Designing a Minibinder Against a DUF736 Protein

A tryptophan lies on one strand of the target, a DUF736 domain-containing protein, within a binding site made of strands and their flanking loops. Its partner here is a helical minibinder of 74 residues.

Target sequence: MATIGTFKKTGDEFKGSITTLSVQAKNVRLVPETNSSSDKAPSHRLYVGDAEIGAAWKNAGNGDKRPTYSVKLDDPSFTAPVHALLVERQDGDFDLIWTRPAKRRGR

Starting binder: SAWMEVMNAAGNMVNDADKYAKMPRDEVLSIAEKEFKRKFKAAGGVLSPDDEENMEELAEVIYDAIMDAAAMNQ

Predicted structure:
Amino acid sequence: MATIGTFKKTGDEFKGSITTLSVQAKNVRLVPETNSSSDKAPSHRLYVGDAEIGAAWKNAGNGDKRPTYSVKLDDPSFTAPVHALLVERQDGDFDLIWTRPAKRRGR
Amino acid sequence: SAWMEVMNAAGNMVNDADKYAKMPRDEVLSIAEKEFKRKFKAAGGVLSPDDEENMEELAEVIYDAIMDAAAMNQ
């Protein structure tokens, strides 16, 4: 069970990296969505360079102190979207948690 | 997607960490797994054994996140 990425918040933007066997991105940015014409619009979009690799939605909850974000990574090179959760650590850095086990075998 | 609804449910529980930090671990895991399955089905997902196993793992991971968040809140 491991954190697959770390991010630092700068203003309204998050910057960091994601590292797995199939994803190696050093300059990932979560850029705030300023054109929110829909209730279902993400709060941020994720980029590596010019490539949009996903989006993030702020999770609703009763606590306002440390919001979490649901992250979806979806790139044409993926066989399926990757789902993750972005959570704040004590230092103000954010961890991206990815829990999908690689369960591909029959039993 | 149905898994996005599951991740939203997981994040909401972490957002509400002080509530869950007062409960026994097994109770929190049970609540999480039940909510994940409910959200998955409500979004049109068809549960497979692999999905259930992934939800159990997710519940364990967010339990750790819940305890960390609650500790930071004190």
């Amino acid at each position: 069970m491991a954190t697959i990425g770390t991010f630092k918040k700068t203003g309204d933007e998050f910057k960091g990296s994601i590292t797995t066997l199939s994803v190696q991105a050093k300059n990932v940015r979560l850029v705030p969505e300023t054109n929110s014409s829909s209730d279902k619009a993400p709060s941020h979009r994720l980029y590596v360079g010019d490539a949009e690799i996903g989006a993030a939605w702020k999770n609703a909850g009763n606590g306002d102190k440390r919001p979490t974000y649901s992250v979806k990574l979806d790139d044409p090179s993926f066989t399926a979207p990757v789902h993750a959760l972005l959570v704040e650590r004590q230092d103000g850095d954010f961890d991206l948690i990815w829990t999908r086990p690689a369960k591909r075998r029959g039993r | 997607s149905a898994w996005m609804e599951v991740m939203n449910a997981a994040g909401n529980m972490v957002n509400d960490a002080d509530k869950y930090a007062k409960m026994p671990r097994d109770e929190v895991l049970s609540i999480a797994e039940k909510e994940f399955k409910r959200k998955f089905k409500a979004a049109g997902g068809v549960l497979s054994p692999d999905d259930e196993e992934n939800m159990e793992e997710l519940a364990e991971v967010i339990y750790d996140a819940i305890m960390d968040a609650a500790a930071m809140n004190q």

The binder's first helix runs past target W57, T68 and H83, while its third reaches target M1, I97 and R66. All structures and changes in binding described here are computed, not measured. Each round alters the working design, the best so far, and only improvements are carried forward.

If the binder undergoes N15L and M72T, the complex is predicted to form less readily. In helix 1, N15 hydrogen-bonds to target T68 and the N59 backbone, which a leucine side chain cannot do. In helix 3, M72 rests against target R66, R89 and Q90. The variant cannot be placed reliably on the target, so loss of these contacts is only a plausible explanation.

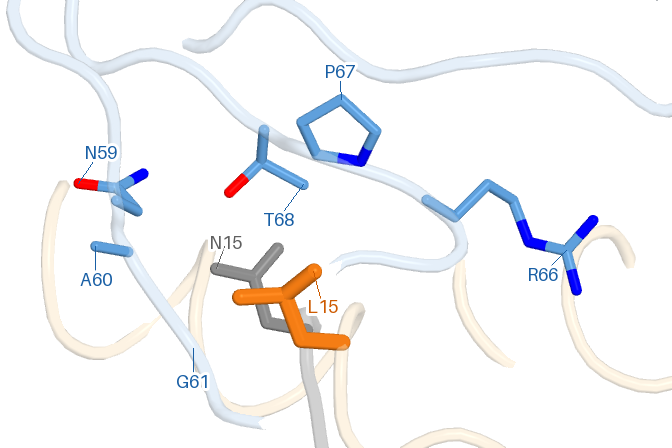
N15L is shown with the old side chain gray, the new one orange, and target residues including N59, G61 and T68 blue. Only one of the repeated predictions is pictured each time, with dashes for its possible hydrogen bonds; the text goes by what most predictions agree on, which may be fewer bonds.

The predicted effect of N8H with A65L is favorable, and both enter the working design. Histidine keeps the hydrogen bond to target N59, bonds to S70 and lays its ring against W57. In helix 3, leucine reaches the nonpolar target residues V87 and I97, where alanine had no lasting contact. Either substitution could account for the gain.

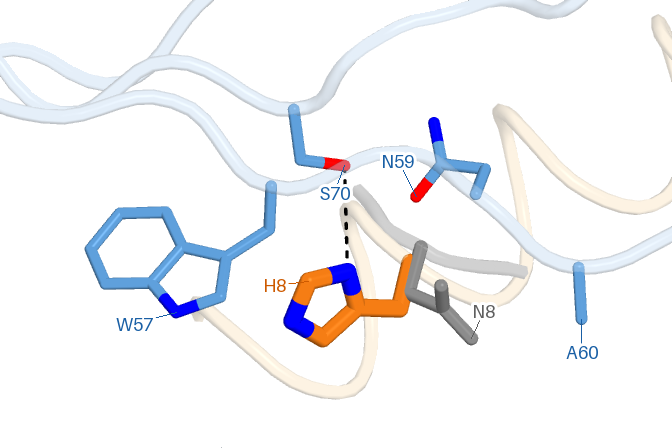
N8H is shown beside target W57, N59 and S70.

The M7Q, E53L variant is expected to perform on par with the working design. In helix 1, glutamine retains methionine's packing against target H83, A84 and L85, and hydrogen-bonds to T99 and the V71 and A84 backbones. These bonds may only repay the cost of removing an amide from water. Binder position 53 makes no persistent contact in either form.

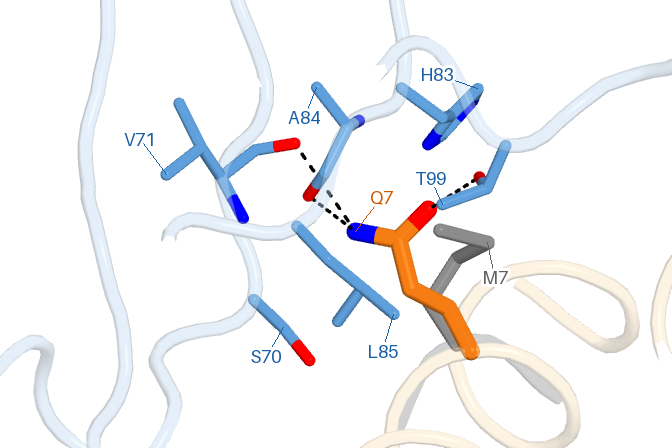
M7Q is shown with target V71, H83, A84, L85 and T99.

Should E53D and N73Y be adopted, the target is predicted to be held more weakly. At the end of helix 3, N73 hydrogen-bonds to target R66, which tyrosine merely grazes. D53 only brushes target R104, probably too little to compensate.

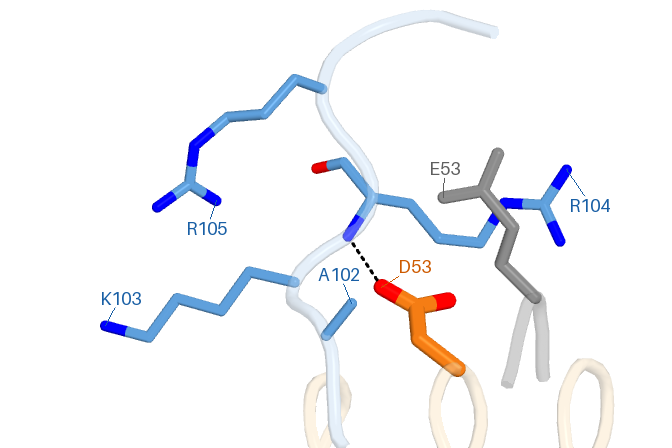
E53D is shown near target A102, K103, R104 and R105.

With S1Y and M7T, the modelled complex forms about as readily. Binder residue 1 loses its faint contact with target H83. Threonine gives up target H83, A84 and L85 but hydrogen-bonds to T99, while binder W3 gains contacts with target T99 and R100. The losses and gains appear to balance.

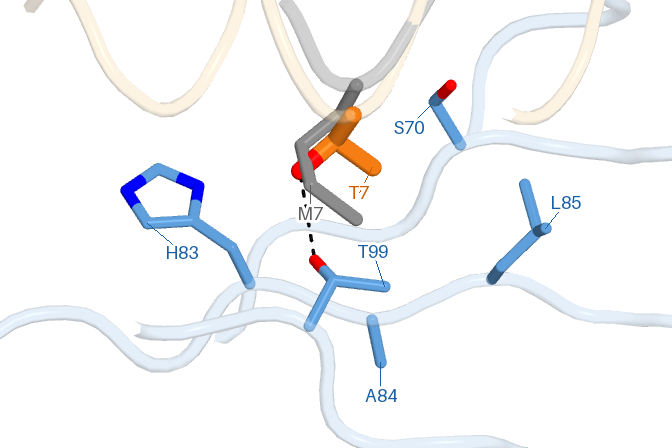
M7T is shown with target S70, H83, L85 and T99.

The computed effect of D68R on binding is favorable, and the substitution is kept. Aspartate at this helix 3 position has no stable partner. The longer, positive arginine forms a salt bridge with target D95, hydrogen-bonds to the E88 backbone and lies against R89, suggesting that both reach and charge matter.

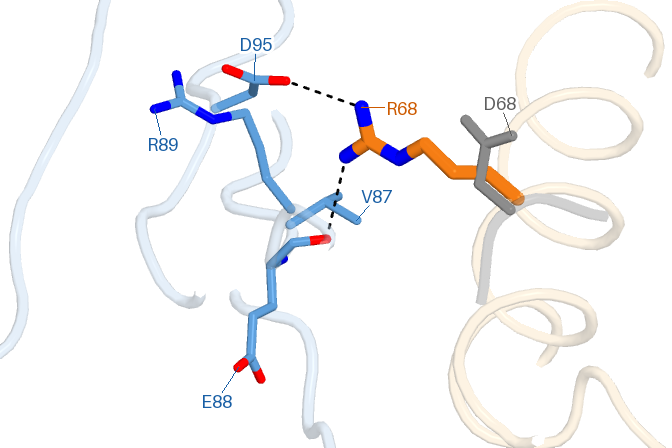
D68R is shown beside target E88, R89 and D95.

The N54D variant is predicted to match the working design. This helix 3 residue exchanges packing against target P101 for a salt bridge with R104. A charge pair on a loop may be worth little more than the contact it replaces, since water competes for both partners.

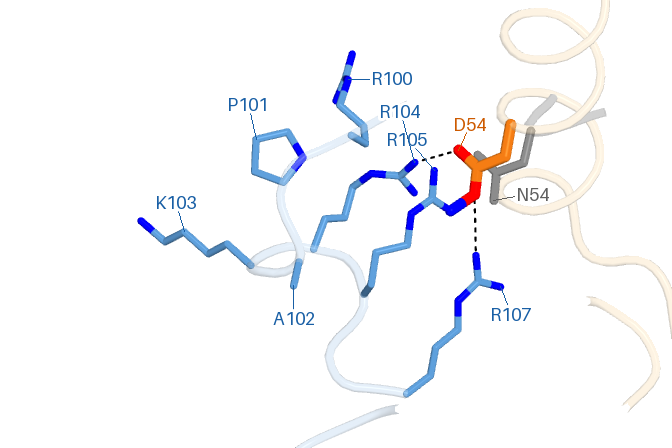
N54D is shown near target R100, P101 and R104.

Should V14L and V61Y be adopted, the expected hold on the target is far weaker. In helix 1, L14 adds target V87 to the existing T68 contact, and in helix 3, Y61 adds target I97 to M1. However, binder R68 loses its bonds to target E88 and D95. The larger side chains may shift the binder enough to break these distant interactions.

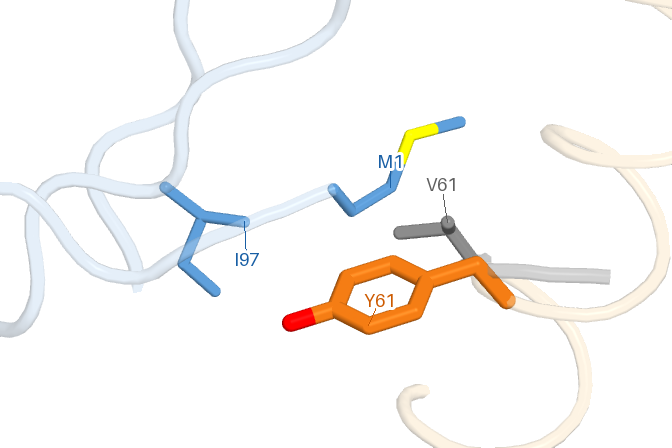
V61Y is shown with target M1 and I97.

If the binder undergoes M72E, the complex is predicted to form far less readily. Glutamate gains a salt bridge with target R66 and a hydrogen bond to the Q90 backbone, but loses methionine's packing against E88 and its backbone hydrogen bond to R66. Although these neighbors are polar, their carbon stems may suit a nonpolar partner better than a charge.

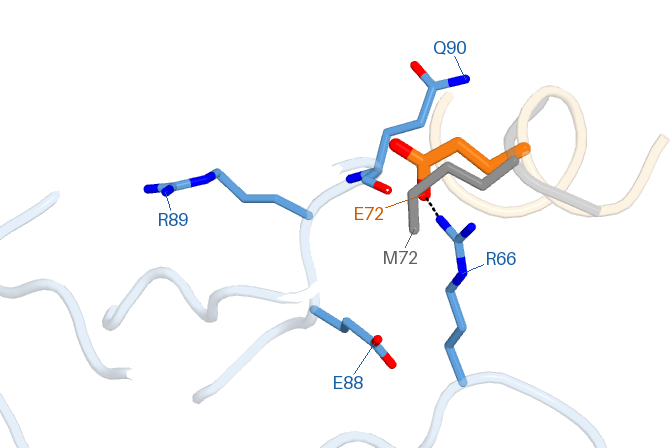
M72E is shown among target R66, E88, R89 and Q90.

The modelled effect of M72W is detrimental. Tryptophan touches the same target residues as methionine, yet the backbone hydrogen bond to target R66 disappears, as does the bond from binder R68 to target E88. A rigid ring seems to fit less well than a flexible chain.

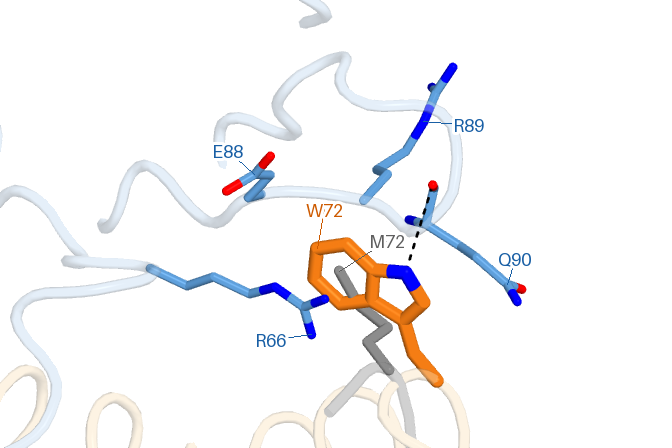
M72W is shown among target R66, E88, R89 and Q90.

The H8S, E57Q variant is expected to perform worse than the working design. Serine loses histidine's packing against target W57 and scarcely reaches N59 and S70. In helix 3, glutamine trades a salt bridge with target R100 for packing and a hydrogen bond at A102. Either change could be responsible.

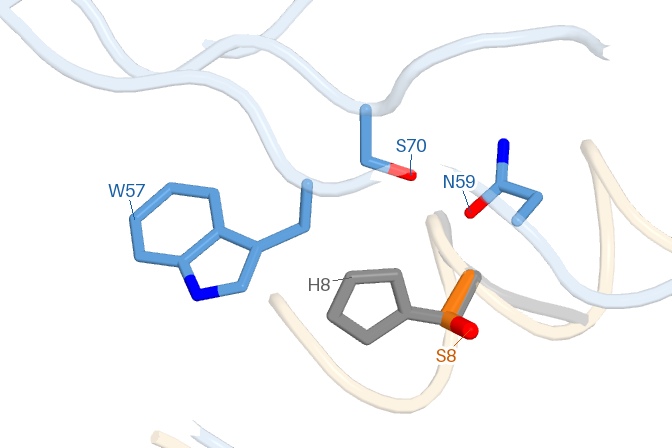
H8S is shown beside target W57, N59 and S70.

Should D51Q and R68W be adopted, the target is predicted to be held far more weakly. Tryptophan lies against target E88 and R89 but lacks arginine's bonds to D95 and the E88 backbone, and binder M72 loses target Q90. New contacts, from helix 3 residue Q51 to target A102 and from binder D18 to target K65, apparently fail to compensate.

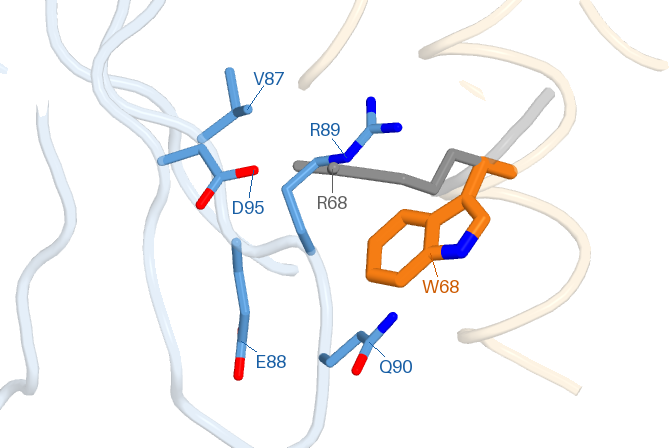
R68W is shown with target E88, R89, Q90 and D95.

With N12K and V61M, the computed complex forms more readily, and both are carried forward. In helix 1, lysine still touches target A60 but loses asparagine's bond to its backbone. M61 spans target M1 and I97, as tyrosine did, but here binder R68 keeps its bonds, perhaps because methionine can bend to fit. Binder D16 and L58 also gain contacts with target N62 and M1, respectively. Neither substitution can be credited alone.

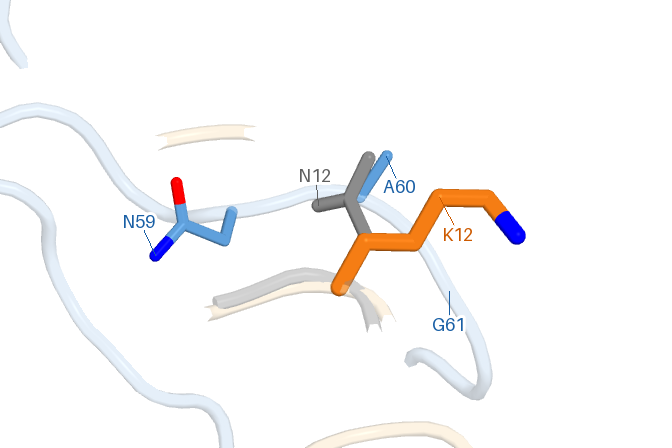
N12K is shown beside target N59, A60 and G61.

The predicted effect of W3E with N54D is neutral. Early in helix 1, glutamate keeps target H83 but loses T99 and P101, while binder residue 54 shifts from target R100 toward A102. Binder M7, K12 and L58 also lose some packing, so the contacts do not readily explain the unchanged outcome.

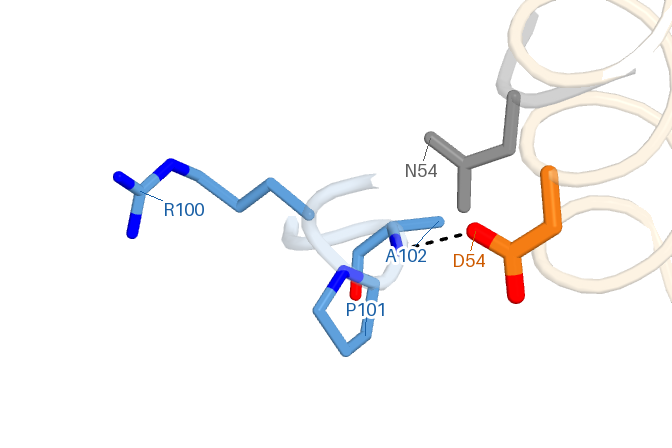
N54D is shown with target R100, P101 and A102.

The W3E variant alone is also expected to perform on par with the working design. Again only target H83 remains in contact, suggesting that tryptophan's packing against P101 and hydrogen bond to T99 contribute little overall.

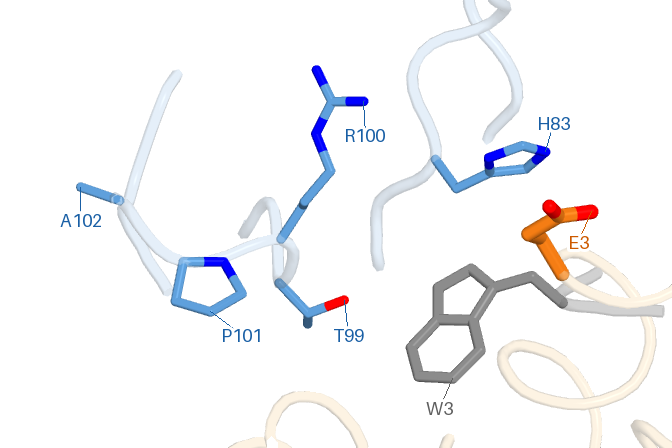
W3E is shown near target H83, T99 and P101.

Should E27K and N54D be adopted, the modelled hold on the target is about equally tight. Position 27, in helix 2, stays out of the interface. D54 keeps target P101 as a packing partner and pairs with R104, but loses R100 and the P101 backbone bond, while binder L58 leaves target M1. The exchange again appears even.

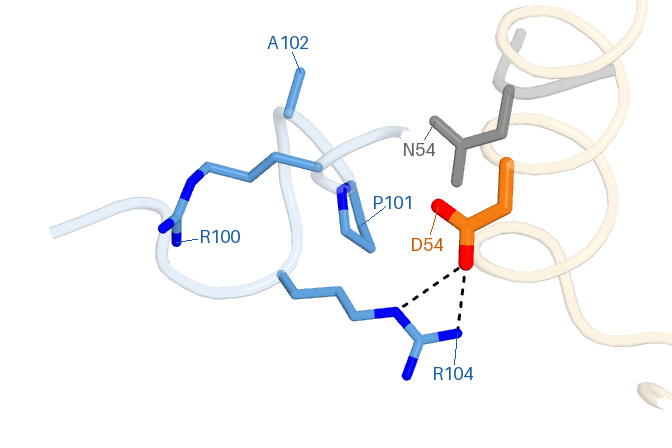
N54D is shown beside target R100, P101 and R104.

If the binder undergoes L58M and R68Y, the complex is predicted to form less readily. In helix 3, M58 keeps target T99 but loses M1, and binder M61 moves from target I97 to T99. Tyrosine bonds to the target's Q90 backbone in place of E88 and D95. The missing salt bridge is a likely cause, though the altered packing may contribute.

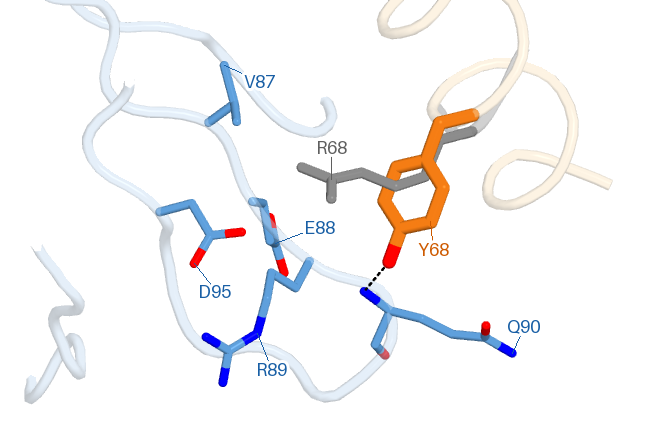
R68Y is shown with target E88, R89, Q90 and D95.

The best design carries N8H, N12K, V61M, A65L and D68R, and its predicted binding is far better than that of the starting binder.

Final binder: SAWMEVMHAAGKMVNDADKYAKMPRDEVLSIAEKEFKRKFKAAGGVLSPDDEENMEELAEMIYDLIMRAAAMNQ

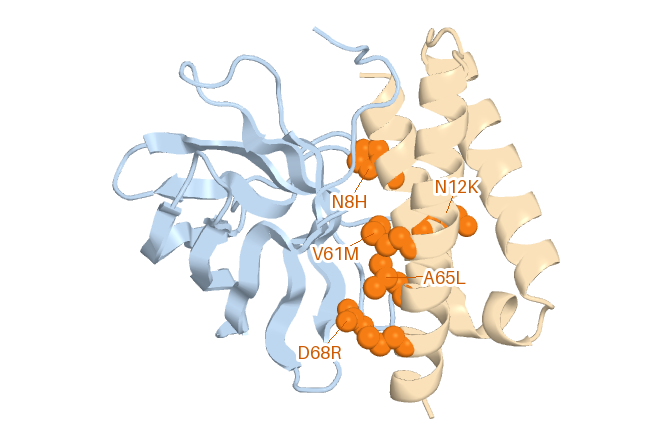
The final complex is shown with the target pale blue, the binder pale orange and the substituted side chains as orange spheres.

Along helix 1, the predictions favor a hydrogen-bonding ring at position 8, facing target W57, N59 and S70, and an amide at 15, facing target T68. Along helix 3, they favor methionine at 61 and leucine at 65 over the nonpolar patch of target M1, V87 and I97, with asparagine at 73 beside target R66. These preferences all come from paired substitutions. The firmest evidence supports arginine at 68, reaching target D95 and E88, and a flexible, nonpolar methionine at 72.

Binder positions 3, 7 and 54 tolerate the alternatives tried. The predictions argue against glutamate or tryptophan at 72, aromatic replacements at 68, and the combined bulk of L14 and Y61. Added contacts are a poor bargain on this target when they come at the expense of those made by binder R68 and M72.